A glutamine directly after the second cysteine of a Cys-Pro-Asn-Cys stretch gives this site its character: a polar, uncharged side chain in a neighbourhood of prolines, cysteines and small nonpolar residues. It belongs to a bacterial transposase family protein, one of a broad class of proteins associated with moving DNA segments. The binder was a nanobody, a single antibody domain that reaches its target mainly through three loops, CDR1, CDR2 and CDR3.

Target sequence, transposase family protein: MTQQELFAAALGLVAPWKVVRIEFSAAEKRLDIHLDFDRGSLFPCPNCQALGKAYDTTDDCWRHLNFFQHAAFLHARVPRCDCQSCHTIRKVAVPWARPGSGFYPFV

Starting binder sequence: EVQLQASGGGLVQAGGSLRLSCAASRSISDYFSMGWYRQAPGKQRELVASINNDGNTYYPDSVKGRFAISRDNAENTVYLQMNSLKPEDTAVYYCNTLDYSGEKFWGQGTQVTVSS

Predicted starting complex, target first:
């Protein structure tokens, strides 16, 4: 089991989401986990729930409570779904942003 | 696993109204989206309303302005208000959830019959 597989399991990630990079700094007391998805991944449209491809992405960051003594941050490129069924382009759900998950937007 | 129970179907005259309810066994705030679908005999199941976690709603043109989806997080219930009903609205109506991982969960249907 790689470190990436361990953190993906701990975060409860499911396809298409995976951990692609982990940055740990003892000096800055910081853990940064980078998530991504494979090319050609499909996402449910937030409007009509049909599957669609990524139109574009926005880089977002979430803060979790600490990982021991380290501040924990989660980074992802979040796609907008280009839905061919309802002809909308909207931001998709991400598994870690669900209510009660312990992650919250970092602004 | 969420369990969804749809109710409120029945027979109504054209131009009438019905309100469907979908009770969930878990907090509906845990889901990214809730939806109502319908399926007439010999036709594919089609979405008629959805509401996402931020309150945004969507309706196809066939029902826009006549149907309204809402939710009550305290009661774990999603509603579909159907107004100005037409015979072509006759179908079995289903509610569903879409979770944050993209998985859908379905309730059992409730029959709506609109007479001319």
């Amino acid at each position: 089991m790689t470190q990436q597989e361990l953190f993906a399991a701990a975060l409860g990630l499911v396809a298409p989401w995976k951990v692609v990079r982990i940055e740990f700094s003892a000096a800055e007391k910081r853990l940064d986990i980078h998530l991504d998805f494979d090319r050609g991944s499909l996402f449910p449209c937030p409007n009509c729930q049909a599957l669609g491809k990524a139109y574009d992405t926005t880089d977002d960051c979430w803060r979790h409570l600490n990982f021991f003594q380290h501040a924990a941050f989660l980074h992802a490129r979040v796609p907008r779904c280009d839905c061919q069924s309802c002809h909308t382009i909207r931001k998709v759900a991400v598994p870690w942003a669900r209510p009660g998950s312990g992650f919250y937007p970092f602004v | 696993e969420v369990q969804l129970q749809a109710s409120g179907g029945g027979l109504v005259q054209a131009g009438g109204s019905l309100r469907l309810s979908c009770a969930a066994s878990r907090s509906i705030s845990d889901y990214f989206s809730m939806g109502w679908y319908r399926q007439a005999p010999g036709k594919q199941r089609e979405l008629v309303a959805s509401i996402n976690n931020d309150g945004n709603t969507y309706y196809p043109d066939s029902v826009k302005g006549r149907f309204a989806i809402s939710r009550d997080n305290a009661e774990n219930t999603v509603y579909l208000q159907m107004n100005s009903l037409k015979p072509e609205d006759t179908a079995v109506y289903y509610c569903n959830t879409l979770d944050y991982s993209g998985e859908k969960f379905w309730g059992q249907g409730t029959q709506v019959t609109v007479s001319s």

Residues are numbered sequentially along each chain as shown, not by an antibody scheme. The structures and the outcomes were all computed, never measured: each effect came from setting a prediction model's interface scores for one design beside those for another.

The glutamine is the target's Gln49. In the starting model the binder's Ser33, Tyr37 and Asn96 hydrogen-bonded to it, Lys104 hydrogen-bonded to its backbone and also lay against it, and Leu98 covered it and Pro44. Around this centre, the binder's Phe32 touched Pro46 and Ala93, Leu47 touched Cys48, and Ser50 hydrogen-bonded to the backbone of Asn47. Tyr58 lay over Asn47, Cys48 and Cys86, while Tyr100 reached the target's Arg98 and Pro99. Each variant below was compared with the parent sequence, meaning the best design up to that point.

## Variant 1: Y100V

With Y100V, the association of this binder with the target was predicted to deteriorate badly, so the parent sequence stayed as it was. Tyr100 sat in CDR3, where its ring had rested on the target's Arg98 and Pro99. With valine there, the model no longer placed the binder with confidence, so no replacement contacts could be read. Valine is smaller and has no aromatic ring, and the loss of that broad surface probably mattered.

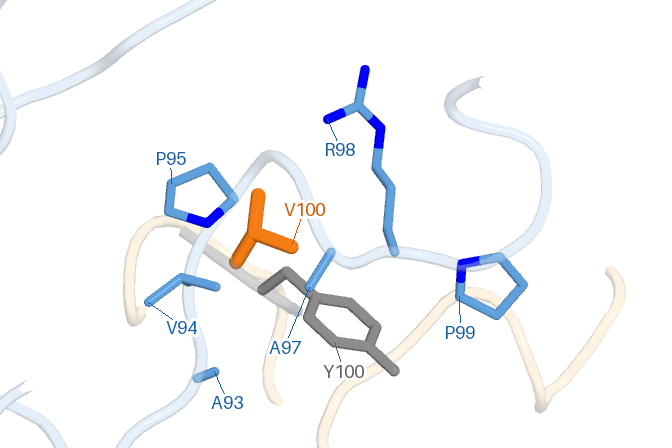
Close-up of Y100V, with the old side chain in gray, the new one in orange and target residues including Arg98 and Pro99 in blue. Only one of the repeated predictions is pictured each time, with dashes for its possible hydrogen bonds; the discussion ignores those that don't recur across predictions.

## Variant 2: Y100K, G102Q

Judged against the parent sequence, the hold of the Y100K and G102Q variant on the target was predicted to be far looser, and neither mutation was kept. Both positions were in CDR3. Tyr100 had covered Arg98 and Pro99, whereas Gly102 had made only slight contact with Pro44. The model offered no reliable placement for either new side chain. Lysine put a positive charge where a ring had faced the target's positive Arg98, a plausible source of trouble, though the glutamine at 102 may have contributed.

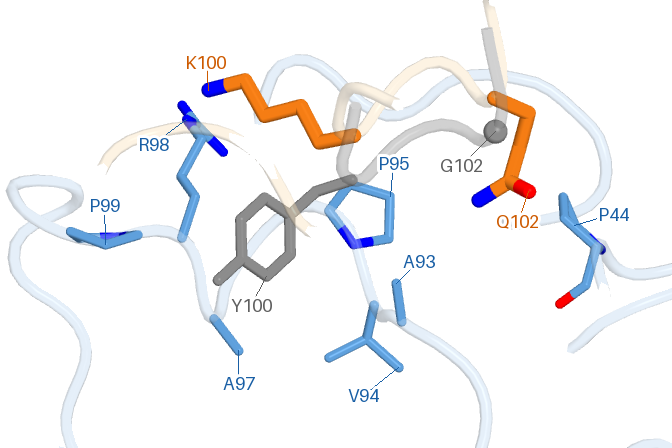
Close-up of Y100K and G102Q, with target residues including Pro44, Arg98 and Pro99.

## Variant 3: N96Y, K104A

From what the model said, N96Y and K104A together were likely to diminish binding greatly; the parent sequence was retained. Both CDR3 residues had worked on Gln49: Asn96 through a hydrogen bond, and Lys104 through a hydrogen bond to the backbone along with side-chain packing. Neither contact could be traced in the variant, whose pose was uncertain. Tyrosine is much bulkier than asparagine, and alanine cannot make a side-chain hydrogen bond, so either change could have done the damage. The pair does not say which did.

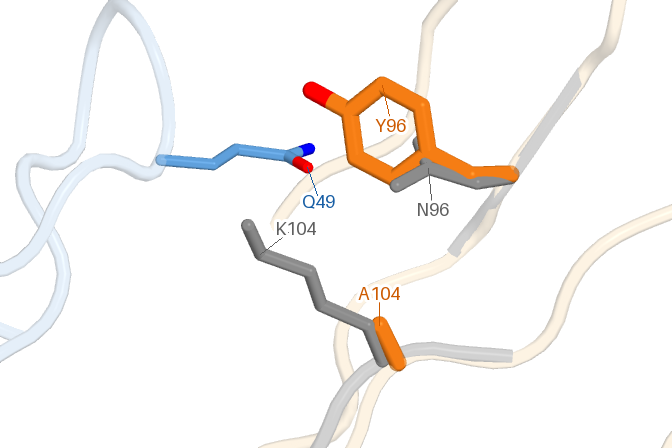
Close-up of N96Y and K104A beside the target's Gln49.

## Variant 4: L98F, K104Y

If L98F and K104Y were applied to the binder, binding was expected to go down sharply, and the parent sequence remained in place. Leu98 had packed against the target's Pro44 and Gln49, next to Lys104 with its double contact to Gln49. The model lost confidence in how the altered CDR3 would sit. Phenylalanine is nonpolar like leucine but larger, and tyrosine removed the lysine's charge. Crowding is one possible explanation, but the two mutations cannot be separated here.

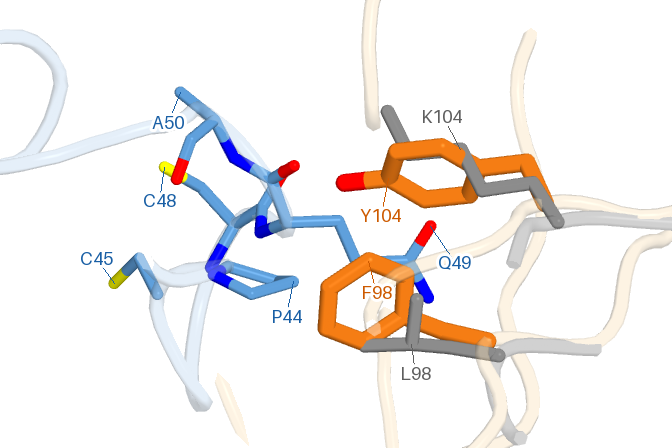
Close-up of L98F and K104Y, with target residues including Pro44, Cys48 and Gln49.

## Variant 5: N96D

Relative to the parent sequence, predicted binding deteriorated severely with N96D, which was therefore not carried forward. This mutation stood alone and changed the side chain's size very little. Asn96 had hydrogen-bonded to the target's Gln49; with aspartate, no dependable pose remained. The main difference was a neutral amide exchanged for a negatively charged carboxylate, which suggests that the charge suited this contact poorly.

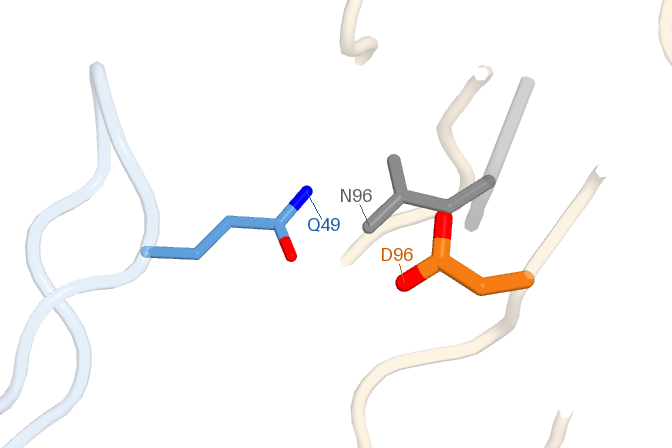
Close-up of N96D beside the target's Gln49.

## Variant 6: F32A, D54G

F32A and D54G together made predicted binding weaker, and the parent sequence was left unchanged. Phe32, in CDR1, had packed on the target's Pro46 and Ala93. Asp54, in CDR2, had no steady contact to lose. The model was unsure of the variant's placement. Alanine offers far less nonpolar surface than phenylalanine, which probably explains at least part of the decline, although a glycine at 54 could also have affected the loop.

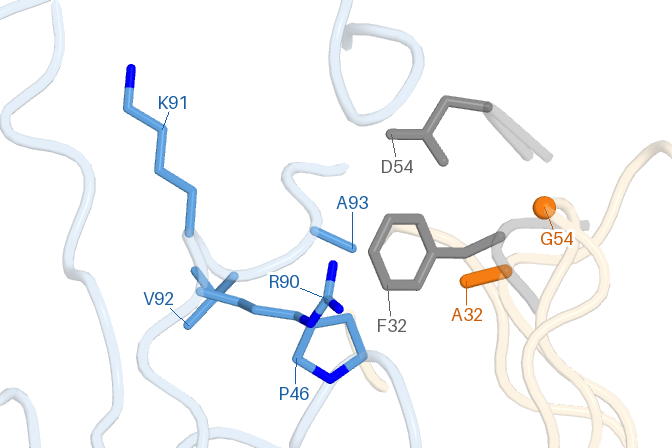
Close-up of F32A and D54G, with target residues including Pro46, Arg90 and Ala93.

## Variant 7: S33N, Y100L

With S33N and Y100L, the association of this binder with the target was predicted to deteriorate by a large margin, and both mutations were set aside. Ser33 in CDR1 had hydrogen-bonded to Gln49, and Tyr100 in CDR3 had packed on Arg98 and Pro99. Neither contact survived in a pose the model trusted. Leucine kept nonpolar bulk at position 100 but not the aromatic ring, which may be what was missed. The larger asparagine at 33 remains a second possible cause.

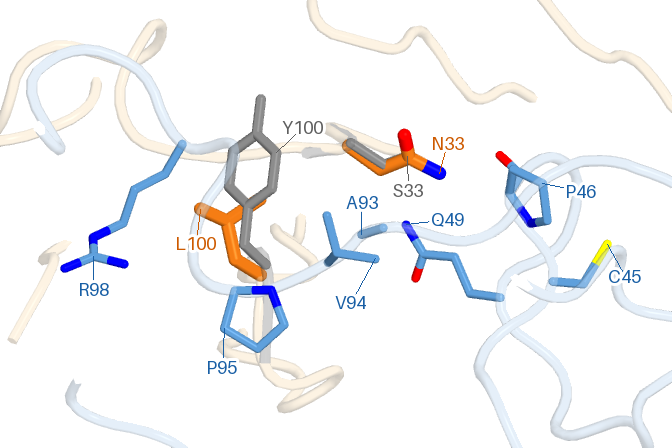
Close-up of S33N and Y100L, with target residues including Gln49, Pro95 and Arg98.

## Variant 8: N53R

Judged against the parent sequence, the N53R variant's hold on the target was predicted to be firmer, and arginine at 53 was carried forward. Asn53, in CDR2, had made no steady contact. Arg53 hydrogen-bonded to the backbone of the target's Val94 and Ala97 and lay along Arg98. The long, polar side chain probably helped by reaching backbone groups that asparagine had not engaged, despite the like charge of Arg98.

Other contacts shifted too. Phe32 added Pro44 and Cys45, and Tyr100 gained Pro95 but gave up Pro99. Lys104 lost its hydrogen bond to the backbone of Gln49. The gain therefore went with a rearranged interface, not one new contact alone.

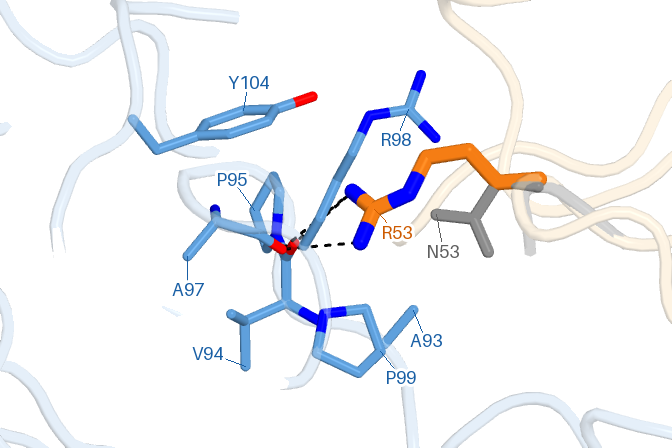
Close-up of N53R, with target residues including Val94, Ala97 and Arg98.

## Variant 9: F32Y, M34Q

From what the model said, F32Y and M34Q together were likely to enhance binding, and both entered the parent sequence. Phe32 had packed on the target's Pro44, Cys45, Pro46 and Ala93. Tyr32 kept all of these except Cys45 and added a hydrogen bond to the backbone of Pro44. Position 34, also in CDR1, made only marginal contact with Gln49 before and after. Tyrosine's hydroxyl, added to a retained ring, is the likelier reason for the gain, but M34Q was never tested alone.

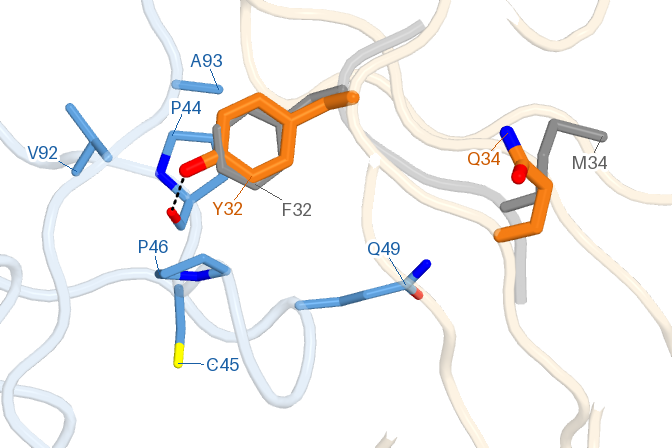
Close-up of F32Y and M34Q, with target residues including Pro44, Pro46 and Gln49.

## Variant 10: S50R, N56D

If S50R and N56D were applied to the binder, binding was expected to go down steeply; the parent sequence was not altered. Ser50, in CDR2, had hydrogen-bonded to the backbone of the target's Asn47, while Asn56 had no steady partner. The new pose was too uncertain to show where either side chain went. Arginine is much larger than serine and carries a charge, so it may not have fitted in the same space. The aspartate at 56 cannot be ruled out as a contributor.

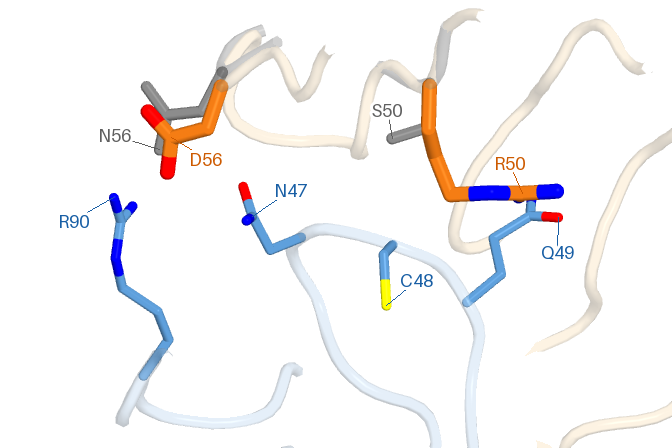
Close-up of S50R and N56D, with target residues including Asn47, Gln49 and Arg90.

## Variant 11: S29Y

Relative to the parent sequence, predicted binding persisted essentially unchanged with S29Y, and serine was kept. Ser29, in CDR1, had no steady contact with the target. Tyr29 packed on Pro99, so the variant gained a visible contact without a matching predicted benefit. The contacts do not explain why. A new touch at the edge of an interface need not count for much.

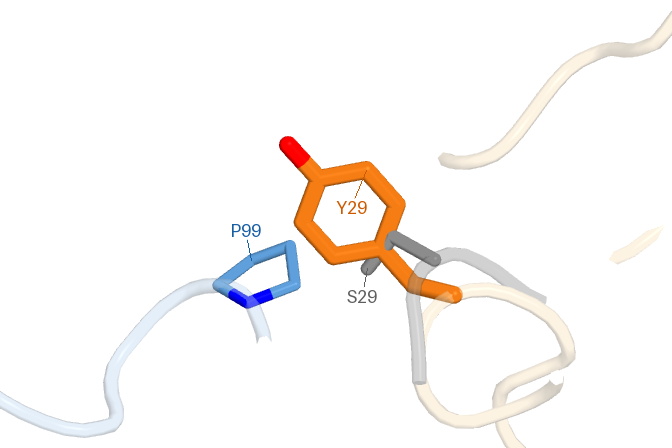
Close-up of S29Y beside the target's Pro99.

## Variant 12: Y100D

Y100D made predicted binding much weaker, and tyrosine stayed in the parent sequence. By this stage Tyr100 packed on the target's Ala93, Val94 and Pro95, having shifted from its starting position over Arg98 and Pro99. With aspartate, the model could not settle on a pose. A small, charged side chain is a poor substitute for an aromatic ring against such nonpolar residues, which probably accounts for the loss.

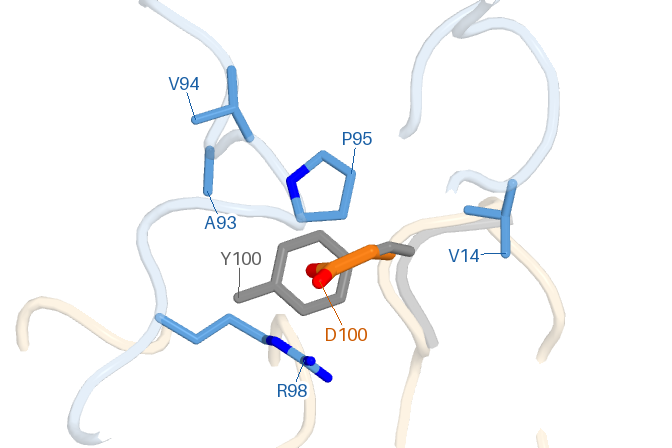
Close-up of Y100D, with target residues including Ala93, Val94 and Pro95.

## Variant 13: L98H

With L98H, the association of this binder with the target was predicted to deteriorate heavily, so Leu98 was retained. The leucine, in CDR3, had packed on Gln49, and no trustworthy contact replaced it. Histidine is more polar than leucine and has a ring in place of a flexible aliphatic chain. Either difference could have made it a worse fit beside the glutamine.

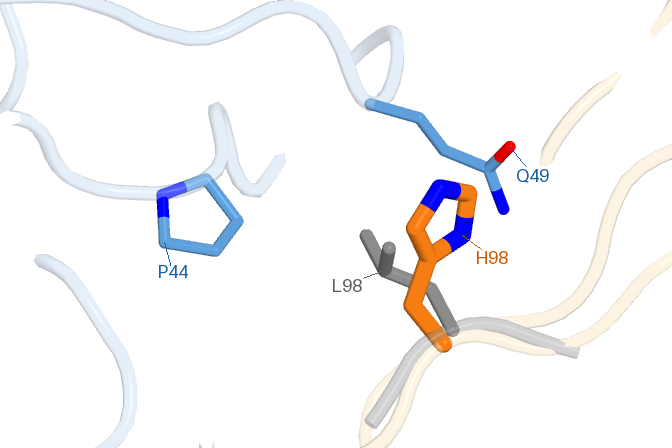
Close-up of L98H beside the target's Pro44 and Gln49.

## Variant 14: N52L, L98V

Judged against the parent sequence, the N52L and L98V variant's hold on the target was predicted to be firmer, and both mutations were carried forward. Asn52, in CDR2, had hydrogen-bonded to the backbone of Pro46; Leu52 gave that up and packed on Pro46 and Ala93 instead. Val98 still packed on Gln49, as leucine had.

Elsewhere, Tyr32 reached Val92, and Tyr37 gained a hydrogen bond to the backbone of Cys48 as well as packing on Gln49. Tyr58 lost Cys48 and Cys86. A nonpolar side chain at 52 suits nonpolar neighbours, which may have helped, but the pair leaves the credit undivided.

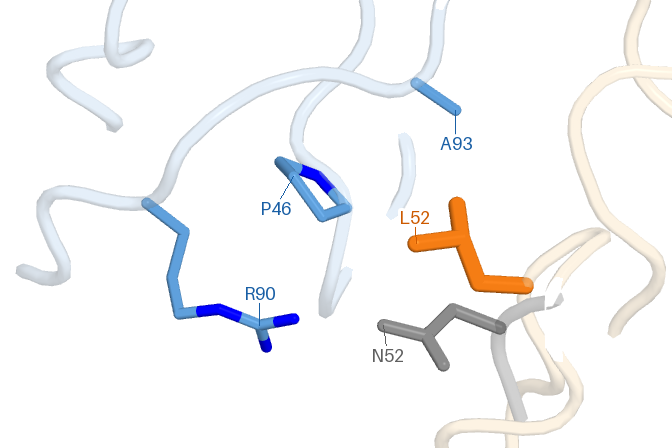
Close-up of N52L, with the target's Pro46, Arg90 and Ala93.

## Variant 15: N96D

From what the model said, N96D was again likely to diminish binding greatly, this time in the updated parent sequence, which kept its asparagine. Asn96 still hydrogen-bonded to Gln49, and aspartate again left no confident placement. The same mutation thus had a similar predicted effect in two backgrounds, strengthening the inference that a negative charge is unwelcome here.

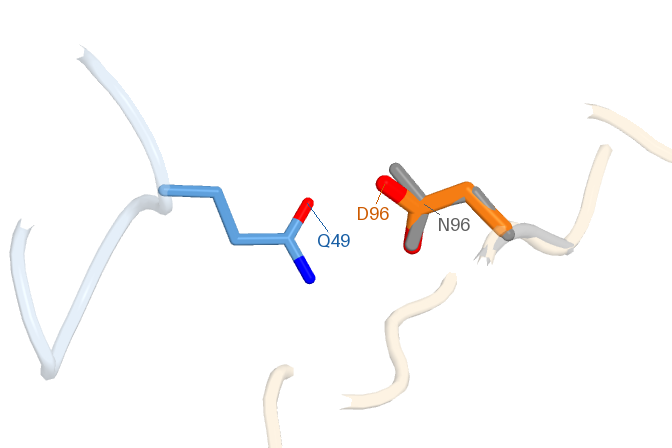
Close-up of N96D in the updated binder, beside the target's Gln49.

## Variant 16: N56Q

If N56Q was applied to the binder, binding was expected to stay about flat, and Asn56 was kept. The asparagine, in CDR2, had only grazed the target's Arg90. The longer glutamine formed a hydrogen bond with it, yet the prediction scarcely moved. The contacts alone do not explain this; the new bond may simply have replaced equally good interactions with water.

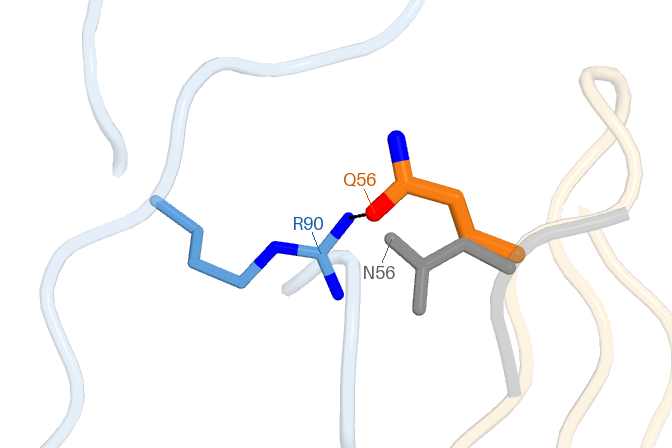
Close-up of N56Q beside the target's Arg90.

## Variant 17: D54A, V98L

Relative to the parent sequence, predicted binding held about level with D54A and V98L, and neither was adopted. Asp54 had made slight contact with Pro99, which alanine lost. Leu98 packed on Pro44 as well as Gln49, where valine had touched only Gln49. Tyr32 gained a hydrogen bond to the backbone of Ala93 but lost Val92, and Leu52 lost Ala93. These gains and losses may have balanced, though the pair hides any opposing effects of the two mutations.

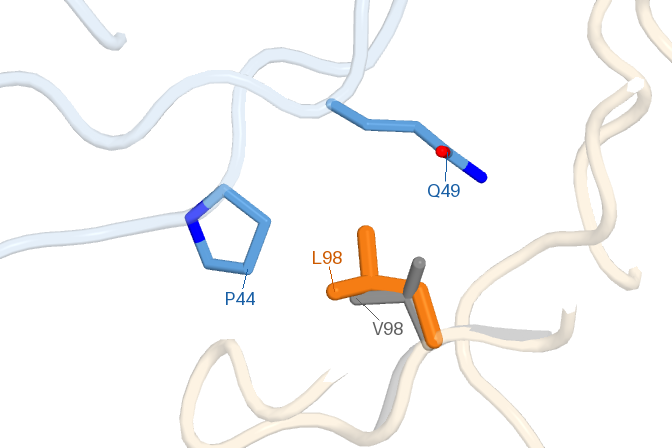
Close-up of V98L beside the target's Pro44 and Gln49.

## What this target wants from a binder

The best design overall was the one reached with N52L and L98V, which also carried N53R, F32Y and M34Q. It was predicted to bind far better than the starting binder.

Final binder sequence: EVQLQASGGGLVQAGGSLRLSCAASRSISDYYSQGWYRQAPGKQRELVASILRDGNTYYPDSVKGRFAISRDNAENTVYLQMNSLKPEDTAVYYCNTVDYSGEKFWGQGTQVTVSS

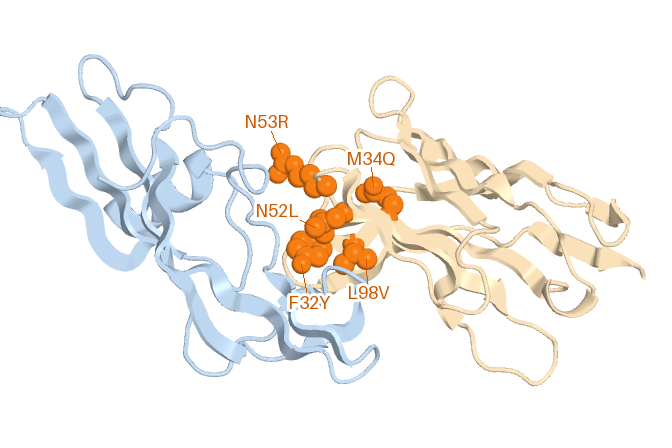
The whole final complex, with the target in pale blue, the binder in pale orange and the side chains that differ from the start as orange spheres.

The predictions favored a polar centre on Gln49 with nonpolar and aromatic contacts around it. At 96, asparagine was the side chain to keep: aspartate failed alone in two backgrounds, and tyrosine failed alongside K104A. At 100, tyrosine was favored throughout. Valine and aspartate failed alone, and lysine and leucine failed in pairs, which points to a need for the aromatic ring.

Position 98 favored a compact aliphatic side chain. Leucine and valine both appeared in well-ranked designs, whereas histidine failed alone and phenylalanine failed beside K104Y. At 32, an aromatic residue looked best, with tyrosine able to add a backbone hydrogen bond, although its gain came together with M34Q. Arginine at 53 had the clearest support of the adopted mutations because it was tested alone. In the final model it hydrogen-bonded to the backbone of Pro95, even with the like-charged Arg98 nearby.

Leucine at 52 suited Pro46 and Ala93, but its share of the gain is unknown. Small, polar serines at 33 and 50 are sensible to keep, as is Lys104, though their replacements were tested only in pairs. Positions 29 and 56 accepted single mutations that added contacts without a clear predicted benefit. The main things to avoid are a negative charge at 96 or 100, the loss of the ring at 100, and the assumption that every added contact strengthens binding.